# Side-chain changes in a minibinder against a bacterial mRNA interferase

Target, a bacterial mRNA interferase: MKSKTGIVTPLLRGDVYLVNLDPIVGKEIGKARPAVIIQNDIGNKFSPVTIIAPISSIKEITKPLPIMIHLQKGEGGLKEESFVDCGQIRTIDKEQRLITKFGSLDREKMFDVDKAIKISLALR

Starting binder, 82 residues: DLRPVGRLARQLARIQRRMRQGQPFAEVQRDLRAWRRAMKRDMDALLRRGIITQDQMIKIVAGLQRKQRRILAEAQRREAAR

A model of the two together, with the target as the first chain:
């Protein structure tokens, strides 16, 4: 996260990272897993936290919900077909929970993610 | 070449020993932060060099983070008991 050194990759909205989501309570999505960054890039640069939507492999999904966005193999740098769960968005500490970048979602996929977030949060 | 994973695990064991031997909580926190930075750097390098797969990365990181969290939780309990 060192934006001034030039060696560290900046954290950008749409990036897909391996994150650690444990510990959790109840029905929250936990474990180490991929997640997409959904916070704006000013916040991503200057805040100690960011906001993510966790990603679940298709093998973990019994019934995809309308606010889950499908990712094909290769999207976001992910090797398996998966879903972005926009119903489980979470604020996380950047230093403690972000591990490594797998890739980034393209503009069209982030447009879909944006729509799902609006639905999930009842935004216009 | 998985030598970096072994080093990361040994670093955690060392931090745990020092914590149990009375290392102050602030120093345990400092050492765990440094360990996390090294872990991120080393695991990223292994992944980008193709030494480990994405699935291997997820499993290795999950195991290392579980141990790191257990050490931190124990350190917090010891600090609260002082």

The site spans target strand residues Leu18, Asn20, Ile99, Thr100 and Phe102, bordered by charged loops. Binder helix 2 lies along the target's Glu95 to Phe102 stretch, while helix 3 reaches from target Lys79 to Asp22. All structures and binding effects here are computed, and none has been tested experimentally. Each design is compared with its parent sequence, the best one so far.

## Helix 2 and the central strands

Asp44Thr changes a binder aspartate that hydrogen bonds to target Thr100. The predicted binding outlook is strongly positive. Threonine keeps the bond and also packs against Thr100, so a small, neutral side chain probably suits this spot better than a carboxylate, which is costly to strip of water. The change is carried forward.

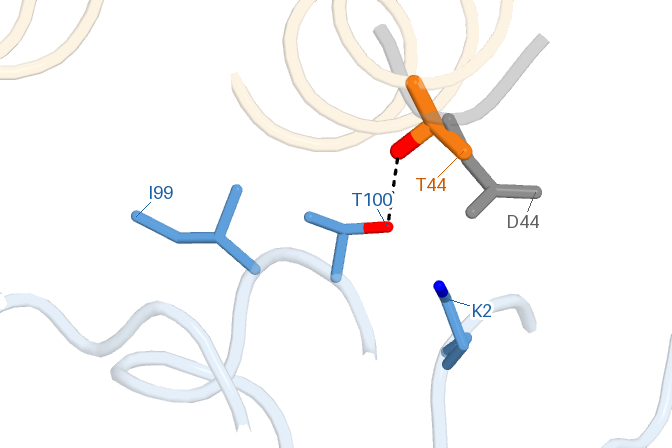
Asp44Thr near target Ile99 and Thr100, with the old side chain gray, the new one orange and target residues blue. Dashes in these pictures mark polar contacts in a single prediction; the discussion ignores those that don't recur across predictions.

Lys40Glu replaces a lysine that hydrogen bonds to the backbone of target Glu95 and Leu98 and rests on Ile99. This binder is predicted to stick less well than the parent sequence. Glutamate still touches Ile99 but cannot donate those bonds, and a new bond from binder Arg69 to target Asn20 apparently fails to compensate.

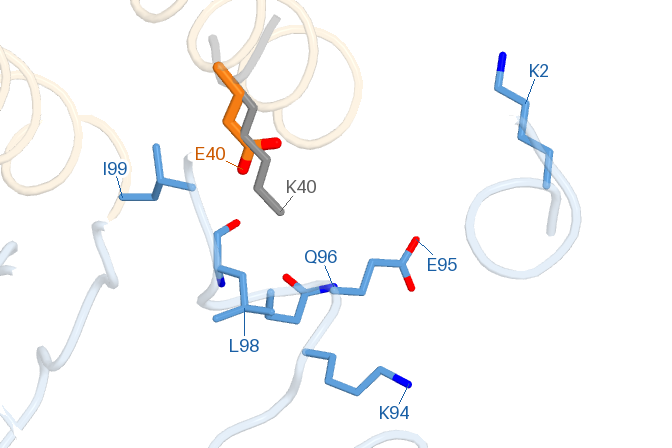
Lys40Glu beside target Glu95, Leu98 and Ile99.

Arg36Phe + Ala62Arg alters an arginine lying against target Gln96 and an alanine that grazes target Ala32. The pair yields a tighter binder in the model. Phe36 spreads across target Gln96, Arg97 and Ile99. Arg62 contacts target Lys31 and Ala32 and bonds to the Ala32 backbone, while binder Val61 leaves target Leu18. The added contacts may outweigh repulsion from target Lys31 and Arg33, though neither change is isolated. Both join the parent sequence.

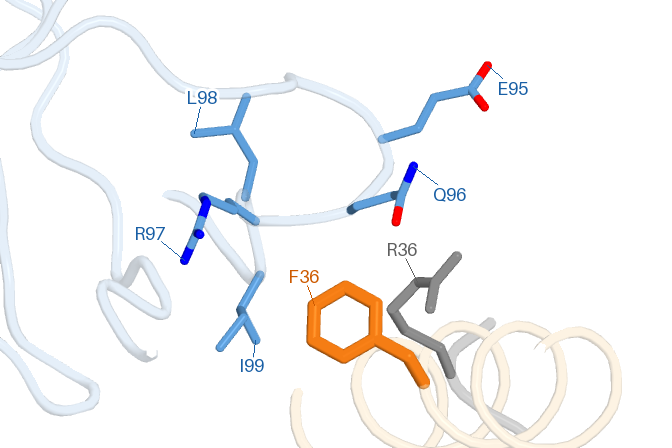
Arg36Phe beside target Gln96, Arg97 and Ile99.

## Around target Phe102

Leu47Gln swaps out a leucine seated on target Phe102. With it, the binder is expected to hold the target far less firmly. Gln47 finds no lasting contact and the binder sits differently, suggesting that an amide is a poor substitute for hydrocarbon against this ring.

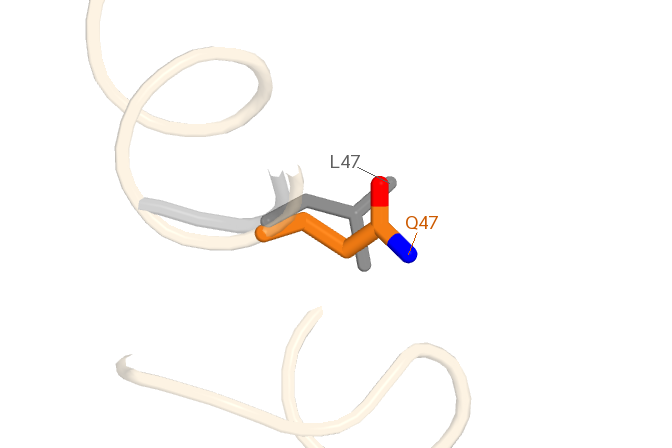
Leu47Gln, with the parent binder overlaid on the new pose.

Ile58Leu + Arg62Gln changes an isoleucine touching target Pro34 and Phe102, along with the arginine at target Lys31 and Ala32. The computed outlook is negative. Leu58 trades Pro34 for target Leu18, Gln62 keeps its packing and backbone bond without the repulsion, and binder Gln54 loses target Leu78. Altered packing is a plausible cause, but the two changes cannot be separated.

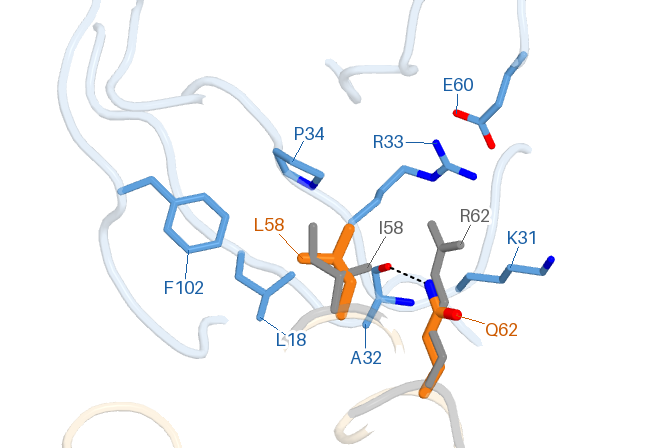
Ile58Leu + Arg62Gln among target Leu18, Lys31, Ala32, Pro34 and Phe102.

Gln54Lys replaces a glutamine that bonds to the backbone of target Gly77 and Lys79 and nestles against Leu78, Lys79 and Phe102. This binder is predicted to stick far worse than the parent sequence. The pose shifts, leaving Lys54 without a stable partner. A positive charge may be unwelcome beside target Lys79.

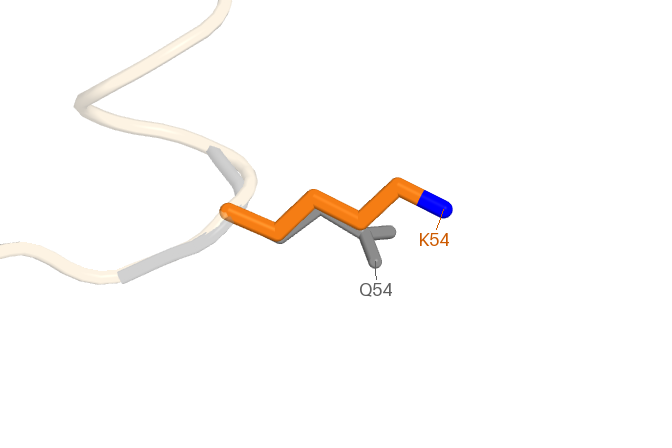
Gln54Lys, with the parent binder superimposed on the new pose.

Leu47Val shortens the side chain that meets target Phe102. It yields a much looser binder in the model. The binder repositions and Val47 makes no consistent contact, perhaps because valine, although nonpolar, cannot reach the ring.

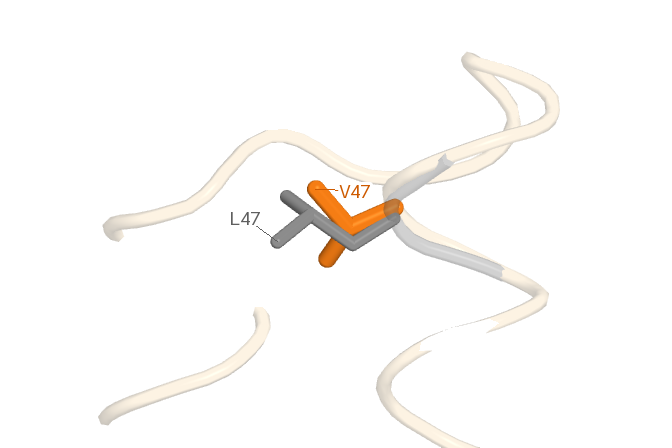
Leu47Val, with the parent binder laid over the new pose.

Leu47Lys puts a long, charged side chain at the same contact with target Phe102. The predicted hold is far weaker. Again the pose differs and position 47 disengages. Lysine has the reach, but its charge probably resists burial here.

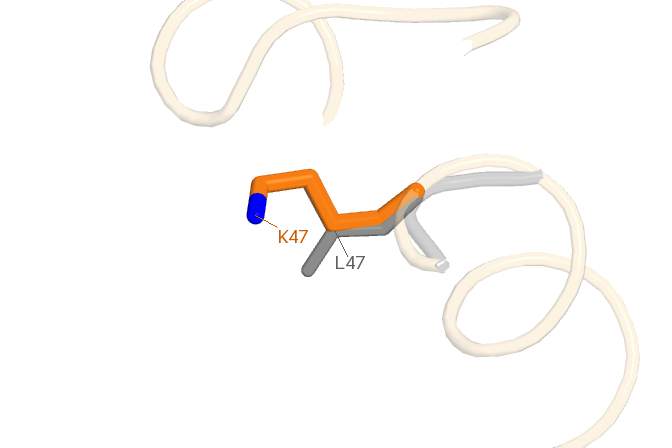
Leu47Lys, with the parent binder aligned to the new pose.

Ile58Met places an unbranched chain where isoleucine meets target Pro34 and Phe102. The modeled outlook is strongly negative. Met58 has no persistent contact in the resulting, different pose. Isoleucine's compact, branched shape may matter more than hydrophobicity alone.

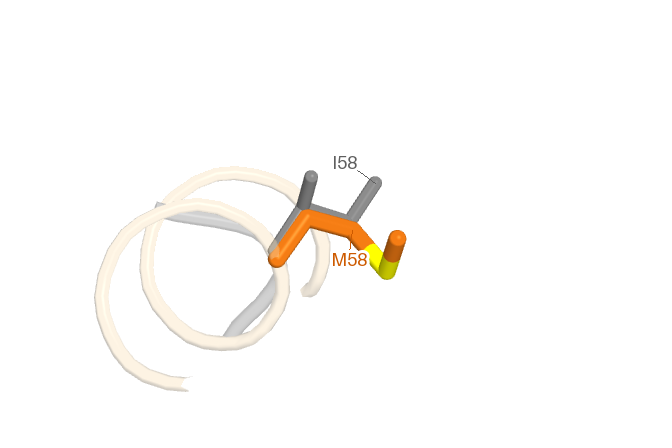
Ile58Met, with the parent binder overlaid on the new pose.

## Along helix 3

Gln54Tyr substitutes a ring for the glutamine that engages target Gly77 to Lys79 and Phe102. This binder is expected to stick much less well than the parent sequence. Tyrosine touches Lys79 and Phe102 but loses Leu78 and the backbone bonds. The rigid ring likely fits poorly against the loop.

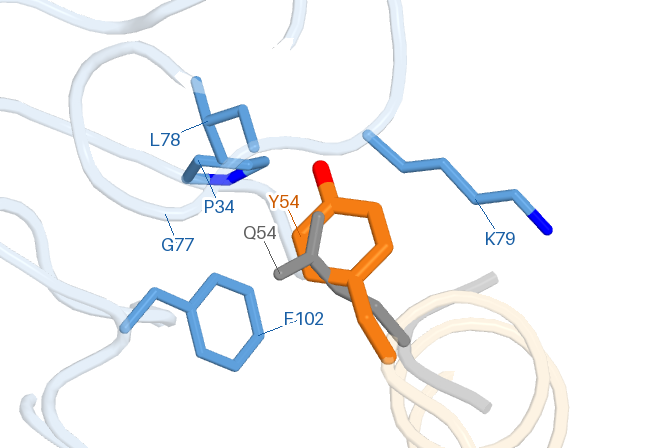
Gln54Tyr beside target Gly77, Leu78, Lys79 and Phe102.

Gln54Pro + Met57Tyr changes that same loop contact and a methionine resting on target Leu18 and Thr100. Together they yield a far looser binder by prediction. No reliable pose emerges, so contacts cannot explain the result. Proline may strain the helix, and tyrosine may crowd the interface.

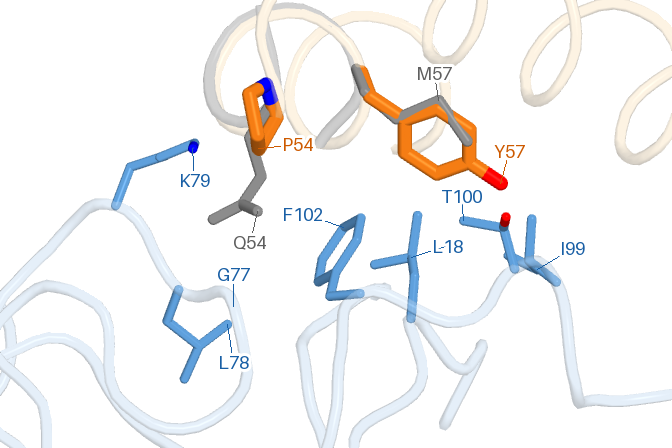
Gln54Pro + Met57Tyr laid onto the parent's pose, near target Leu18, Leu78, Thr100 and Phe102.

Arg48Leu + Arg62Pro replaces arginines that bond to the target backbone, at Lys101 from helix 2 and at Ala32 from helix 3. The modeled binder holds much less firmly. Leu48 has no regular partner and Pro62 only packs against Ala32. Contacts with target Arg97 and Leu78 also go, as does packing against Asp22. Lost bonds and a proline within the helix could both contribute.

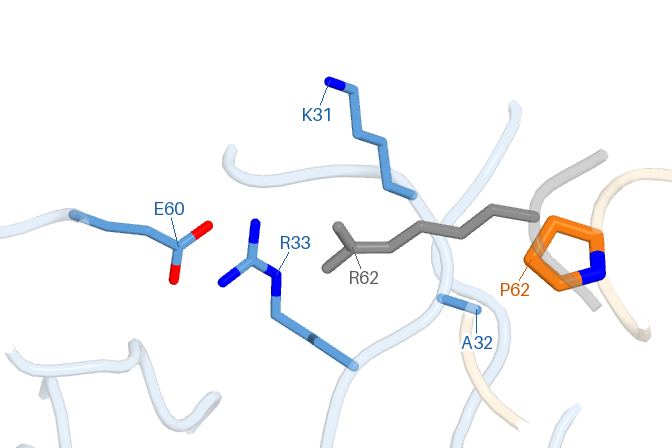
Arg62Pro beside target Lys31, Ala32 and Arg33.

Met57Tyr alone enlarges the side chain over target Leu18 and Thr100. The predicted outlook is sharply negative. The binder adopts another pose, with Tyr57 making no settled contact. This change is thus damaging even without Pro54, probably because the ring is too bulky.

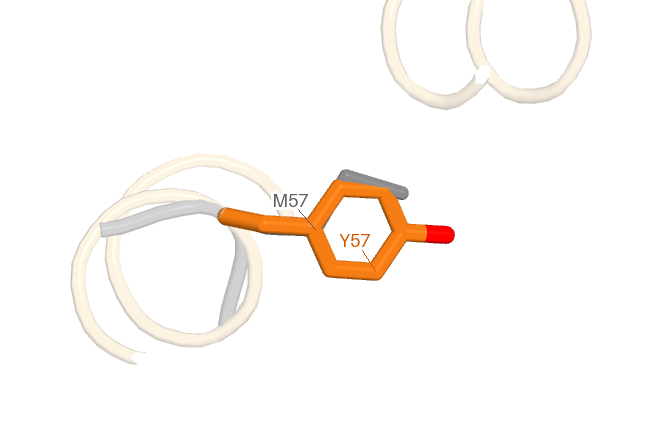
Met57Tyr, with the parent binder superimposed on the new pose.

Gln65Leu replaces a glutamine that both touches and hydrogen bonds to target Asn20. This binder is predicted to stick better than the parent sequence. Leucine retains only the packing, so the contacts do not explain the gain. Easier burial or a steadier helix might. The change is carried forward.

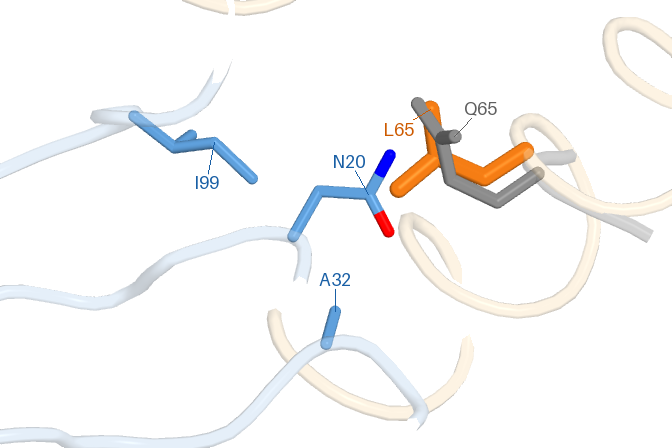
Gln65Leu near target Asn20, Ala32 and Ile99.

## The nonpolar patch and its neighboring loop

Leu47Ile moves the branch point of the side chain on target Phe102. It yields a binder computed to be about equivalent to the parent sequence. Ile47 keeps the contact, while binder Ile58 loses Phe102 and binder Met39 gains target Ile99. A hydrocarbon of leucine's size seems sufficient. Leu47 stays.

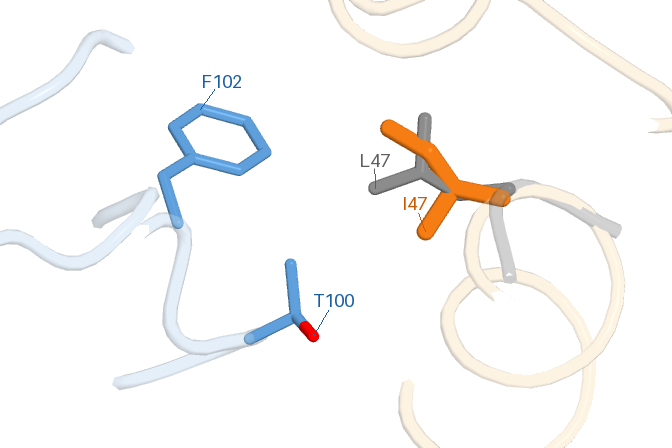
Leu47Ile beside target Thr100 and Phe102.

Gln54Met removes the amide that bonds to the backbone of target Gly77 and Lys79. The binder is expected to hold about as firmly. Methionine lacks those bonds but lies against target Leu78 and Phe102, suggesting that packing by a flexible, neutral chain can stand in for them. Gln54 stays.

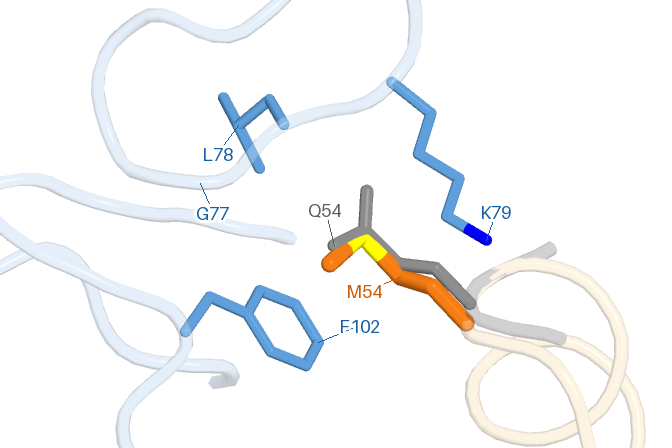
Gln54Met near target Gly77, Leu78, Lys79 and Phe102.

Gln54Tyr, now in the parent sequence containing Leu65, replaces the same loop-binding glutamine. The predicted outlook is negative. Tyrosine again meets target Lys79 and Phe102 but misses Leu78. Since methionine also forgoes the backbone bonds, ring shape and lost Leu78 packing are the likelier causes.

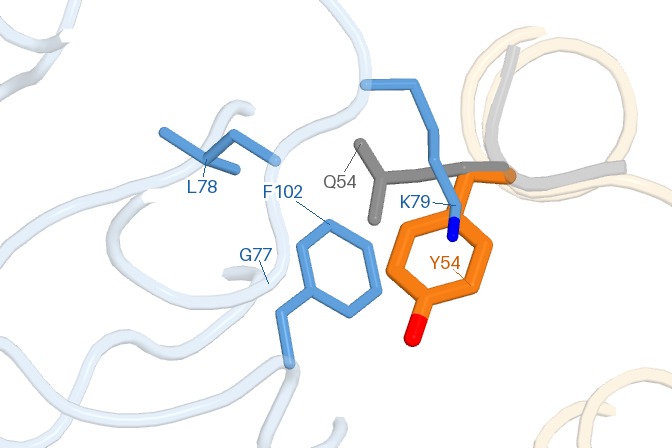
Gln54Tyr near target Gly77, Leu78, Lys79 and Phe102.

Met57Val shrinks the residue covering target Leu18 and Thr100. In the model, this binder sticks about as well as the parent sequence. Val57 touches target Phe102 instead, and binder Thr44 stops packing against Thr100. Binder Val61 and Met39 pick up target Leu18 and Ile99, respectively, which may compensate. Met57 stays.

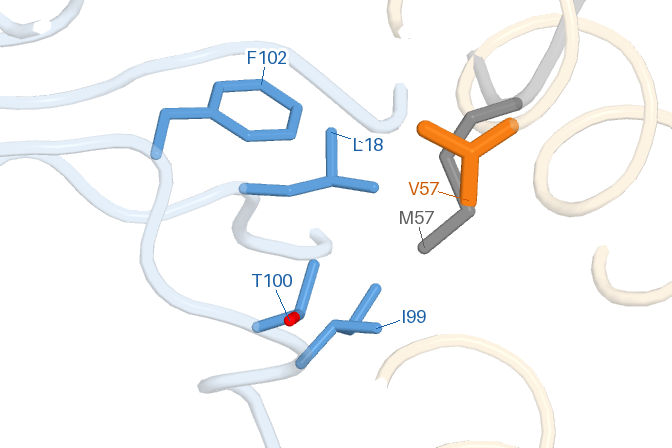
Met57Val among target Leu18, Ile99, Thr100 and Phe102.

## The whole interface

The best design is Arg36Phe + Asp44Thr + Ala62Arg + Gln65Leu. It is predicted to bind far better than the start, with a confidently modeled interface.

Final sequence: DLRPVGRLARQLARIQRRMRQGQPFAEVQRDLRAWFRAMKRDMTALLRRGIITQDQMIKIVRGLLRKQRRILAEAQRREAAR

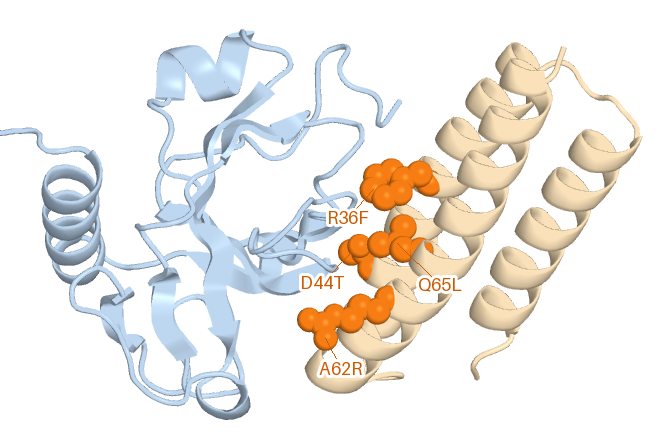
The final complex, with the target pale blue, the binder pale orange and side chains that differ from the start as orange spheres.

The predictions favor closely fitted packing around target Phe102: leucine or isoleucine at binder position 47, isoleucine at 58, methionine or valine at 57, and glutamine or methionine at 54, reaching target Leu78. On helix 2, they favor Thr44 against target Thr100 and Lys40 donating hydrogen bonds to the target backbone. Toward the edges, they prefer binder Leu65 against target Asn20, and binder Phe36 and Arg62 as a pair. Binder Arg69 keeps a salt bridge to target Asp22, though its contribution is untested.

In the binder, the predictions argue against polar or shorter side chains at 47, lysine at 54, tyrosine at 54 or 57, methionine at 58 and glutamate at 40. Proline in helix 3 also looks risky, although it appears only alongside other changes.